A single tryptophan, the only one in the target, sits on a strand within the binding site and gives this surface its most distinctive feature: a broad aromatic side chain among histidines, valines and isoleucines. The target is the NFACT RNA-binding domain-containing protein from a viral metagenome, and the binder is a nanobody. All structures and binding outcomes here are computed, not measured.

The target sequence is: MSYKTEIKCIRGQNIIFYIGKCAAGNFDIIDLAEENDIWFHISNESSAHVIASIPENTDKKELKYIIKQGAILCKQHSRYKTSKQSTTIVFTKVKHVTKTTIPGTVIISEEKVVHI

The starting nanobody sequence is: QVQLVESGGGSVQAGGSLRLSCAASGRTLSNNVMAWFRQAPGKERENVAVILGSDGSTYYAESVKGRFTISRDNAKNTVYLQMNSLKPEDTAVYYCAATKNGYDGSSDYFSIAYWGQGTQVTVSS

A model of the two together, with the target as the first chain:
């Protein structure tokens, strides 16, 4: 399969995450996403792309929990899954993620980082 | 501090040619990834061409292969898009973009720090 779907219950709400399994899957999950969904990646190296589907009316506090879970999933699906050291995860809204002409590779802007 | 300024847009008949320029100022971007994007009315912005700073490799959207050429002149800190055999479907605002860092060859994403304002290209039938 080109991508994987995981559902996590976060503060009583089921949140859907998409995880790219290959270059095509990393593009396919962008096509599934809405503009305010959140895209995640390991900082400055190759990794699976993760997208959190963000429910309408999600407030800033709830969003922080969702972002933390998405970053954890991104690390879990990477070479750092068993590492005890802090891993830097980059994230941004899908509207700031653009497919490039290089397969599986995107251009991003407005990115932030979280360490887990 | 870094600015990207596109020029060379305009109106042209189908089959014609235009050359877009993107002048960078503020600092040298010779090692950065540079790209051209376009956005037609009512459509999402799409990547048209990419040029790597590391080895000058170029990549093109299938819809423009053989017609468009991205190039750079590092002495002038400028990137070009030569557009030949233009079609009405090429009508869009064209944007220049540059990555944040000087070298970024090992990742499957590039962080864009700089976007130009865009230049209109209109191709009439």
């Amino acid at each position: 399969m080109s991508y994987k779907t995981e559902i996590k219950c976060i503060r009583g709400q089921n949140i859907i995450f998409y995880i790219g399994k290959c270059a095509a899957g990393n593009f396919d999950i962008i096509d599934l996403a809405e503009e305010n969904d959140i895209w995640f990646h390991i900082s400055n190296e190759s990794s699976a792309h993760v997208i959190a589907s963000i429910p309408e009316n999600t407030d800033k506090k709830e969003l922080k929990y969702i972002i933390k879970q998405g970053a954890i999933l991104c690390k879990q699906h990477s070479r750092y899954k068993t590492s005890k050291q802090s891993t830097t995860i980059v994230f941004t809204k899908v509207k700031h993620v653009t497919k490039t002409t290089i397969p599986g590779t995107v251009i991003i802007s407005e990115e932030k980082v979280v360490h887990i | 501090q870094v600015q990207l300024v596109e020029s060379g847009g305009g109106s042209v008949q189908a089959g014609g040619s235009l050359r877009l320029s993107c002048a960078a100022s503020g600092r040298t971007l010779s090692n950065n990834v540079m790209a051209w994007f376009r956005q037609a009315p009512g459509k999402e912005r799409e990547n048209v061409a990419v040029i790597l700073g590391s080895d000058g490799s170029t990549y093109y959207a299938e819809s423009v292969k053989g017609r468009f050429t991205i190039s750079r002149d590092n002495a002038k800190n400028t990137v070009y898009l030569q557009m030949n055999s233009l079609k009405p479907e090429d009508t869009a605002v064209y944007y220049c973009a540059a990555t944040k860092n000087g070298y970024d060859g090992s990742s499957d994403y590039f962080s864009i720090a700089y976007w130009g304002q865009g230049t209109q290209v209109t191709v009439s039938s």

Residues are numbered sequentially along each chain, so the nanobody numbers are not those of a standard antibody scheme.

In the starting model, the binder's third loop, CDR3, runs beside the target strand containing Val106, Ile107 and Ile108. Binder Tyr109 lies against target Trp39, His41, Val106 and Ile108, while its neighbor Phe110 covers Ile102, Thr105 and Ile107. Binder Asp108 hydrogen-bonds to His41 and His49, and Ser107 sits by Asn44 and Glu45. Away from CDR3, framework residues Phe37 and Asn47 and CDR2 residue Tyr59 meet the target stretch from Thr98 to Ile102, with Phe37 also reaching Ile107. The surface therefore mixes greasy patches with polar groups and exposed backbone.

The first mutation is Asp108→Ser, in CDR3. The mutant's predicted grip on the target is no tighter or looser than before, so the starting design stays the running best. Asp108 hydrogen-bonds to target His41 and His49; Ser108 keeps both bonds, and its backbone adds one to His49. The smaller side chain is still polar, which probably explains why so little changes.

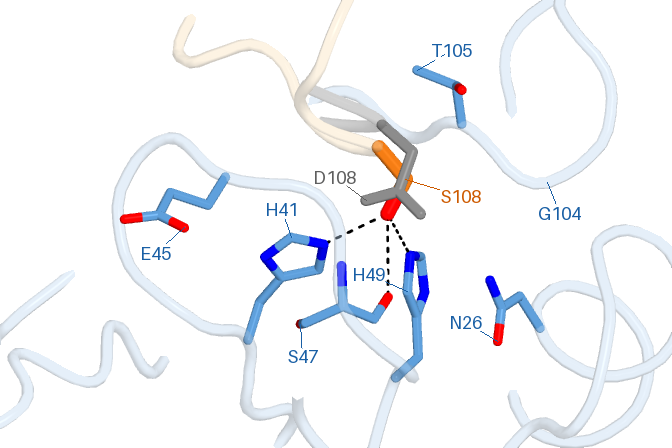
Close-up of Asp108→Ser, with the old side chain gray, the new one orange and target residues, including His41 and His49, blue. In every panel, a dashed line is a polar contact in that particular model; only those that persist from model to model count as bonds in the text.

Next comes Lys100→Tyr, near the start of CDR3. Here is the call: predicted binding is flat, and the starting design is retained. Both the lysine and the tyrosine only graze target Glu111. With so little contact on either side of the swap, the exchange of a positive charge for an aromatic ring likely has little to act on.

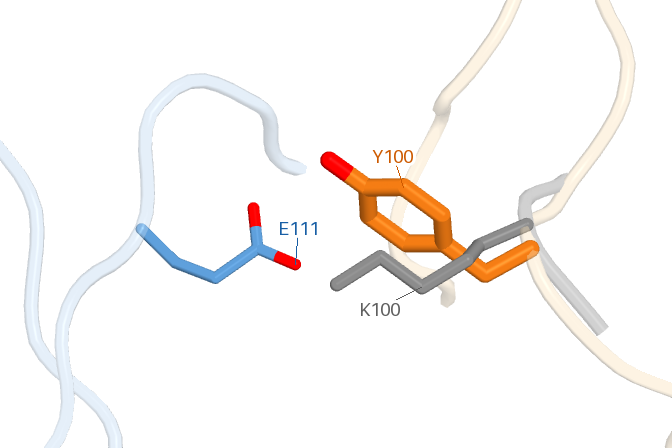
Close-up of Lys100→Tyr beside target Glu111.

The following mutant carries Tyr109→Trp, in the middle of CDR3. Introducing it leaves the binder's predicted affinity for the target unchanged, and the running best stays put. Tyr109 already lies against target Trp39, His41, Val106 and Ile108. Trp109 keeps those neighbors, adds Ser43 and Val90, and hydrogen-bonds to His41, but binder Phe37 loses Thr98 and Ser107 loses its bond to the backbone of Glu45. The gains and losses may offset each other.

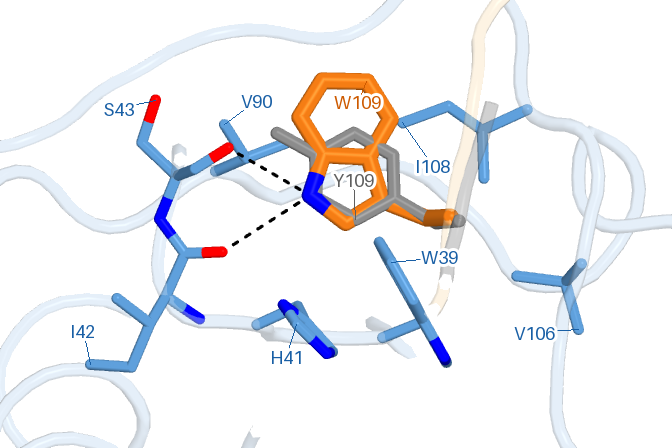
Close-up of Tyr109→Trp among target residues Trp39, His41, Ser43, Val90 and Ile108.

Ser107→Glu changes a small polar CDR3 residue into a longer, negatively charged one. With it in place, the binder is predicted to match the running best, which is not replaced. Ser107 touches target Asn44 and Glu45 and bonds to the backbone of Glu45; Glu107 gives all that up for a marginal contact with Thr105. Repulsion from the like-charged Glu45 could explain the move. Neighboring Asp108 meanwhile picks up bonds to Ser46 and the backbone of Ser47, though it loses His49.

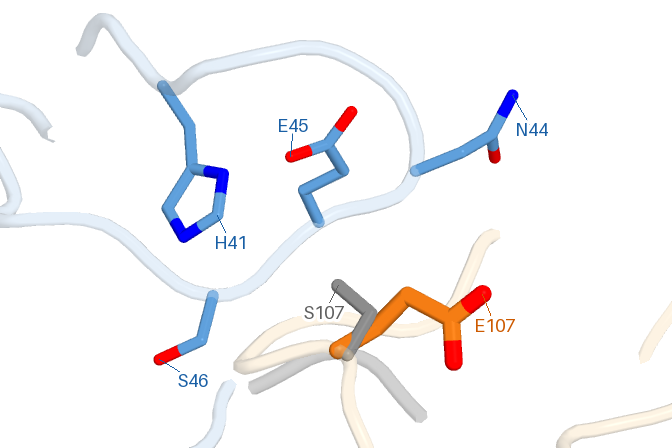
Close-up of Ser107→Glu near target residues His41, Asn44, Glu45 and Ser46.

Thr99→Leu lies at the beginning of CDR3. The mutant's predicted grip on the target is tighter than before, a plain gain, and it becomes the running best. Thr99 makes no lasting contact with the target, whereas Leu99 rests against Ile107. Matching a greasy side chain to a greasy neighbor is the likely benefit. Binder Val50 also gains contact with Ile102, while Phe37 loses Thr98 and Ser107 loses its bond to the backbone of Glu45.

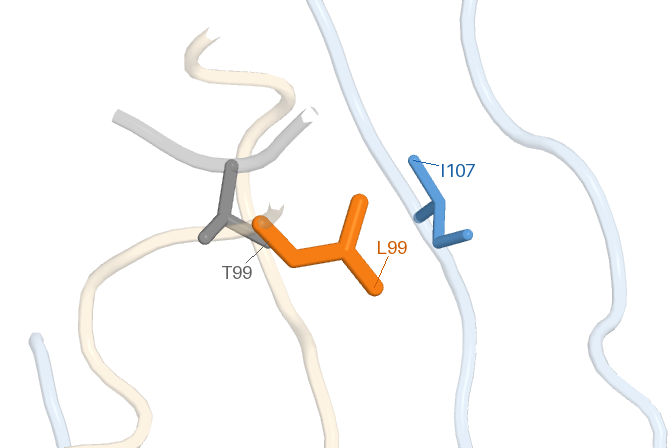
Close-up of Thr99→Leu beside target Ile107.

On this Leu99 background, Asp108→Glu keeps the negative charge but lengthens the side chain. Here is the call: predicted binding is flat, and the Leu99 design remains the running best. Asp108 bonds to target His41 and His49. Glu108 keeps the bond to His41, adds Ser46 and the backbone of Ser47, and lies against Ser46 and His49. The longer acid seems to find enough polar partners here, even as Val50 loses Ile102.

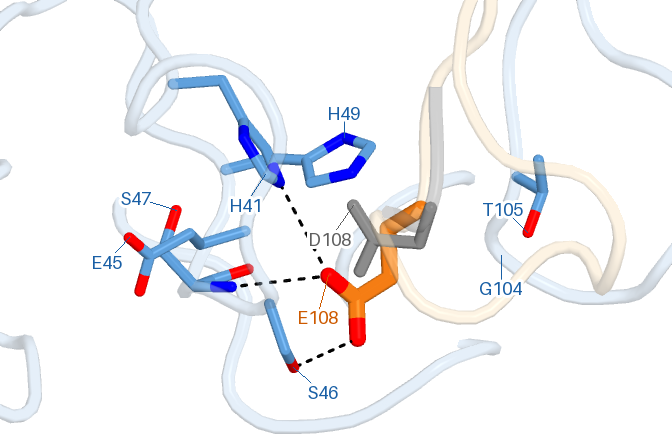
Close-up of Asp108→Glu near target residues His41, Ser46, Ser47 and His49.

Ile112→Trp falls toward the end of CDR3. Introducing it greatly decreases the binder's predicted affinity for the target, so the mutation is dropped. Ile112 lies against target Ile107 and pairs backbone to backbone with Ile108. Trp112 loses both interactions and keeps only a faint contact with Glu111. The much larger ring system probably does not fit where the isoleucine sat; one new backbone bond from binder Ser106 to Ser46 does not make up for it.

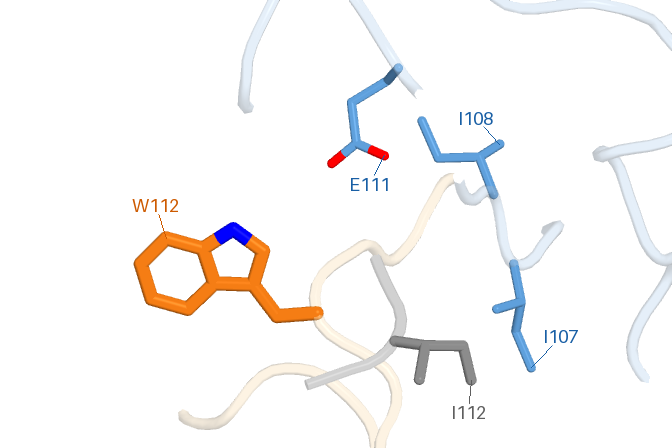
Close-up of Ile112→Trp near target residues Ile107, Ile108 and Glu111.

Leu52→Trp enlarges a CDR2 residue at the rim of the contact. With it in place, the binder is predicted to underperform the running best, which is kept. Leu52 hardly reaches target Ile102, while Trp52 lies fully against it. Yet Val50 loses that same isoleucine, and the backbone of Tyr59 loses its bond to Thr101. The bulky ring likely takes up room that its neighbors were using.

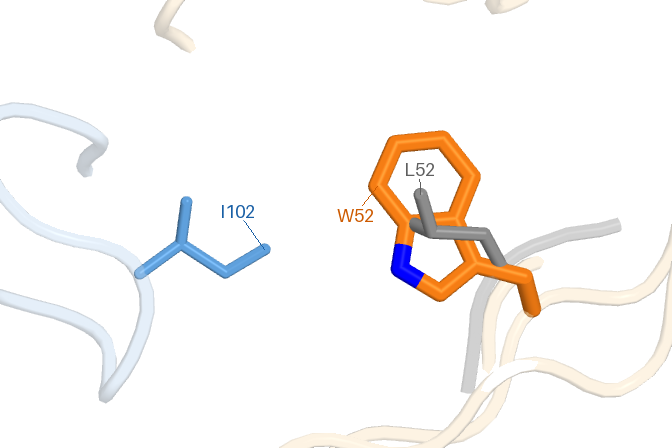
Close-up of Leu52→Trp beside target Ile102.

Val50→Ile, also in CDR2, is a small enlargement of a greasy side chain. The mutant's predicted grip on the target is no tighter or looser than before, and valine stays in the running best. Val50 touches target Ile102; Ile50 touches both Ile102 and Thr100. Elsewhere, binder Ser107 loses its contact with Glu45. The two side chains are similar in size and character, which fits the small effect.

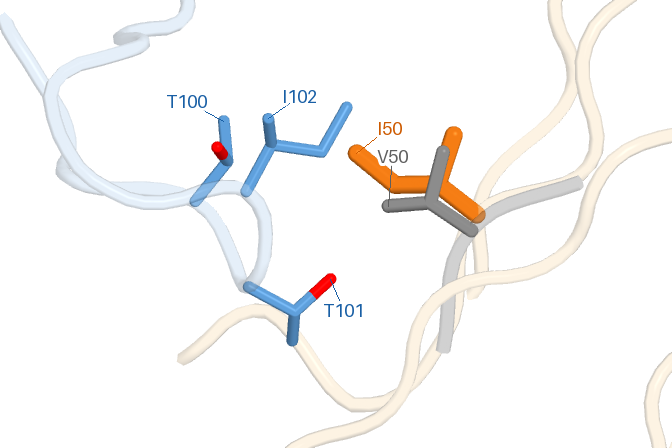
Close-up of Val50→Ile near target residues Thr100, Thr101 and Ile102.

Leu52→Tyr returns to the CDR2 rim with a different aromatic residue. Here is the call: predicted binding is down, and leucine is kept. Like tryptophan at this position, Tyr52 gains a real contact with target Ile102. Asn47 loses its contact with Thr101, however, and the backbone of Tyr59 again loses its bond to that residue. Aromatic bulk at position 52 again appears to disturb neighboring contacts.

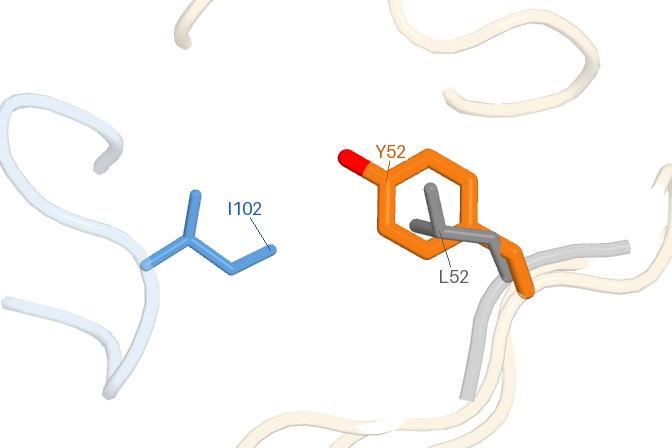
Close-up of Leu52→Tyr beside target Ile102.

Tyr103→Asp swaps an aromatic CDR3 residue for a small acid. Introducing it greatly increases the binder's predicted affinity for the target, and the Leu99/Asp103 design becomes the running best. Neither side chain makes a lasting contact, so direct contacts do not explain the gain. What changes is the pose. Phe110 now occupies the area around target Trp39, His41, Ser43, Val90 and Ile108, while Tyr109 moves to Asn44 and Glu45. Asp108 hydrogen-bonds to Asn26, and its backbone bonds with Ser47, Pro103 and Gly104. Why this mutation favors the new arrangement remains unclear.

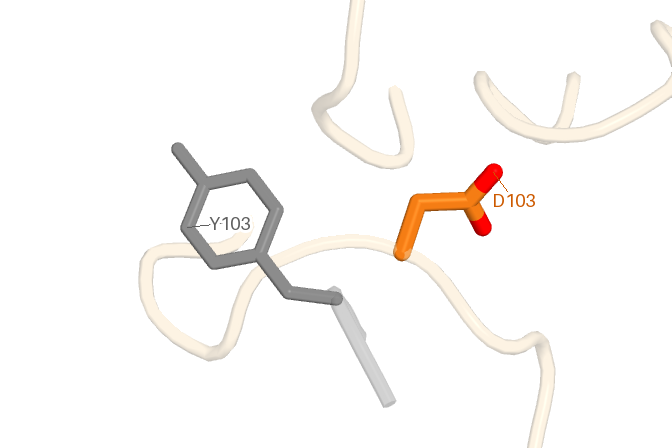
Close-up of Tyr103→Asp, with the old binder laid onto the new pose and no target residue close enough to be drawn.

In this new arrangement, Asp108→Glu is tried again. With it in place, the binder is predicted to underperform the running best by a wide margin, and aspartate stays. Asp108 bonds to target Asn26, lies against Ala23 and has an extensive set of backbone bonds. Glu108 loses these, turning instead to Ser46, the backbone of Ser47 and His49 as the pose shifts. Because the charge is unchanged, the extra length is the likely problem in this setting.

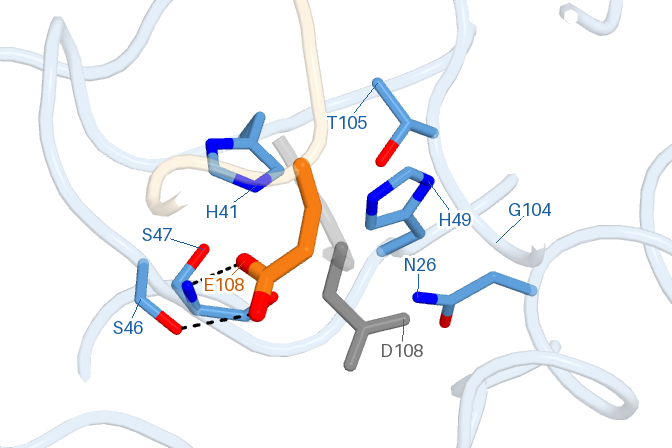
Close-up of Asp108→Glu near target residues Asn26, His41, Ser46, Ser47 and His49.

Tyr109→Phe removes one hydroxyl group from CDR3. The mutant's predicted grip on the target is no tighter or looser than before, and tyrosine is retained. Both rings lie against target Asn44 and Glu45, and both residues keep backbone bonds to Thr105 and Val106; only the backbone pairing with Gly104 disappears. The tyrosine's hydroxyl makes no listed bond to the target, so its loss plausibly costs little.

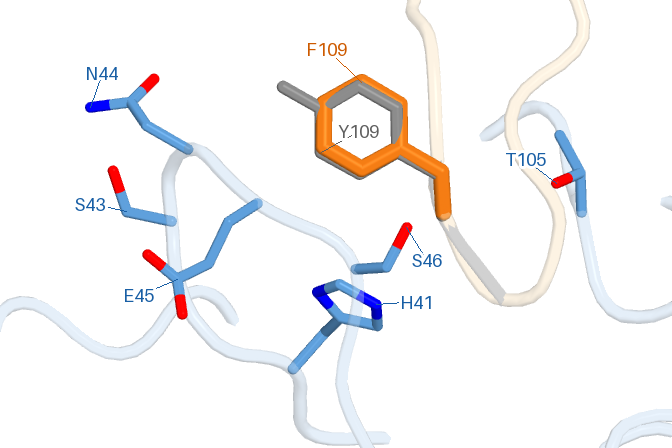
Close-up of Tyr109→Phe near target residues Asn44, Glu45 and Thr105.

Tyr59→Glu puts an acid in place of an aromatic CDR2 residue. Here is the call: predicted binding is far down, and the running best is unchanged. Tyr59 lies against target Thr101, Ile102 and Pro103. Glu59 keeps the first two but loses Pro103, the pose shifts, and Val50 loses Ile102. A charged chain is probably a poor substitute for an aromatic ring against this partly greasy patch.

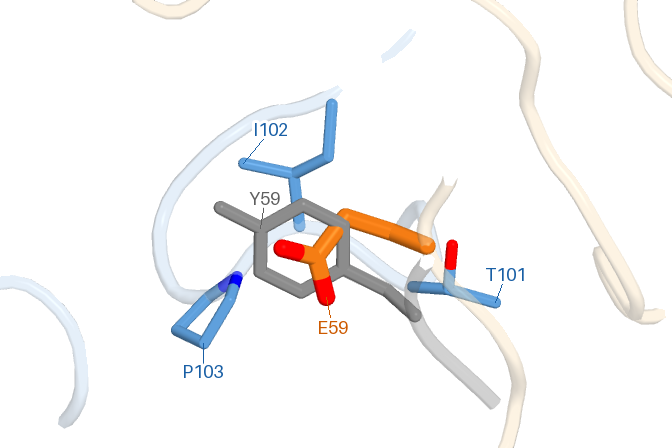
Close-up of Tyr59→Glu near target residues Thr101, Ile102 and Pro103.

Tyr59→Lys tests the opposite charge at the same place. Introducing it greatly decreases the binder's predicted affinity for the target, and tyrosine stays. Lys59 also keeps Thr101 and Ile102 but loses Pro103; the pose shifts again, and Val50 again loses Ile102. Since acid and base fare alike, the missing aromatic ring seems to matter more than the sign of the charge.

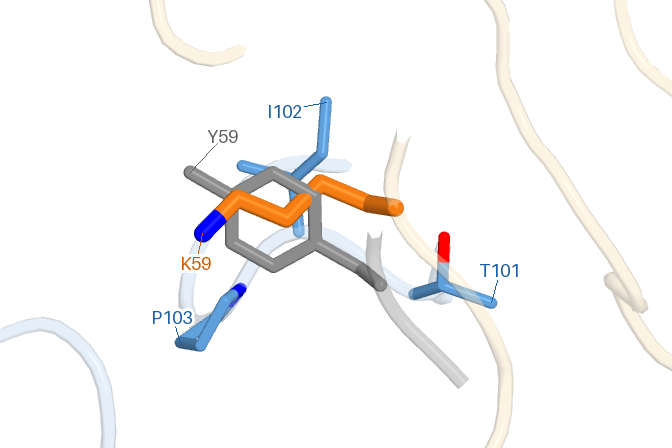
Close-up of Tyr59→Lys near target residues Thr101, Ile102 and Pro103.

Ser107→Phe places a large aromatic side chain in CDR3. With it in place, the binder is predicted to underperform the running best by a wide margin, so serine is kept. Ser107 touches target Pro103, and its backbone bonds to Ser46. Phe107 retains both and adds Ile102, but Tyr109 loses its backbone pairing with Gly104. The added bulk may strain the loop, though the contacts alone do not account for so large a drop.

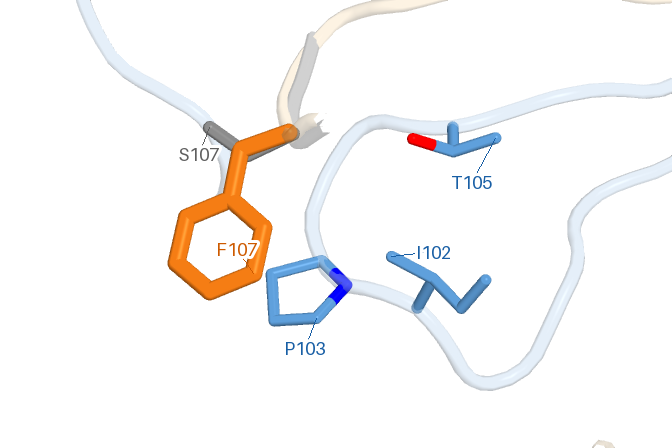
Close-up of Ser107→Phe near target residues Ile102, Pro103 and Thr105.

Gly105→Arg adds a long, positively charged side chain where CDR3 had none. The mutant's predicted grip on the target is much looser than before, and glycine is retained. Gly105 only brushes target Ile102, and Arg105 only brushes Asn44, so these contacts do not explain the loss. Glycine's lack of a side chain may be what this part of the loop needs.

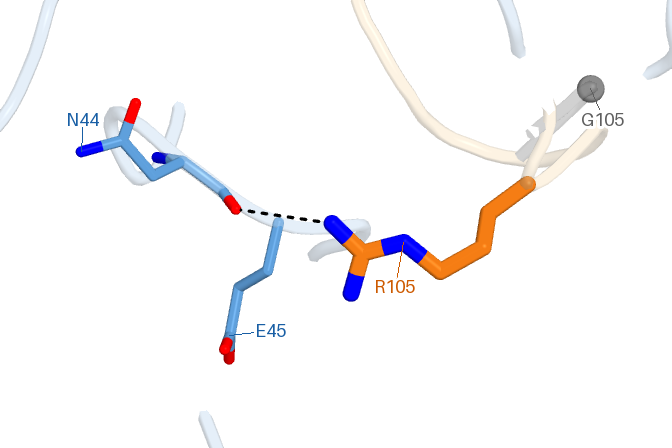
Close-up of Gly105→Arg, with the old binder laid onto the new pose and target residues Asn44 and Glu45 drawn.

The best design overall is the Leu99/Asp103 nanobody, predicted to bind far better than the starting design, with a confidently modelled interface.

Its sequence is: QVQLVESGGGSVQAGGSLRLSCAASGRTLSNNVMAWFRQAPGKERENVAVILGSDGSTYYAESVKGRFTISRDNAKNTVYLQMNSLKPEDTAVYYCAALKNGDDGSSDYFSIAYWGQGTQVTVSS

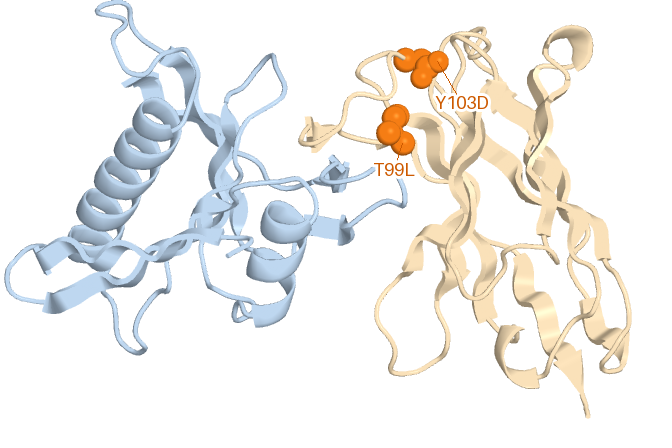
The whole final complex, with the target pale blue, the binder pale orange and the side chains that differ from the start shown as orange spheres.

What this target wants, according to the predictions, is a greasy and aromatic core framed by a closely fitted, largely backbone-bonded CDR3. Phe110 fills the area around target Trp39, His41, Ser43, Val90 and Ile108 in the best model; it was never mutated, so its importance is inferred from its contacts alone. Leu99 offers the clearest gain from added contact: a greasy side chain at position 99 is favored against Ile107. At position 112, isoleucine is favored over tryptophan, though that comparison predates the change of pose.

In CDR2, the predictions favor keeping the aromatic ring of Tyr59 against Thr101, Ile102 and Pro103, and avoiding a charge of either sign there. Val50 suits its place beside Ile102, and isoleucine was an equal alternative before the pose changed. Position 52 favors leucine over the large aromatics, which gained contact with Ile102 yet still lowered predicted binding. Framework residues Phe37 and Asn47 also support this side of the interface, against Thr98 and Ile107 and against Thr100 and Thr101, but neither was tested.

The middle of CDR3 calls for more care. In the best pose, Asp108 is favored over the longer glutamate; in the earlier pose, serine and glutamate were both tolerated, so the preference depends on the arrangement. Position 109 accepts tyrosine or phenylalanine in the best pose, and accepted tryptophan in the earlier one. Small residues are favored at 105 and 107, where arginine and phenylalanine respectively are predicted to be costly. Glutamate at 107 was neutral earlier but has not been tried in the new pose.

Asp103 carries the broadest lesson: a residue without lasting target contact can still accompany a large predicted gain. The predictions favor keeping it, but they do not show why it works. They also caution against judging a mutation by added contact alone, since bulky residues at positions 52 and 107 gained neighbors and still fared worse.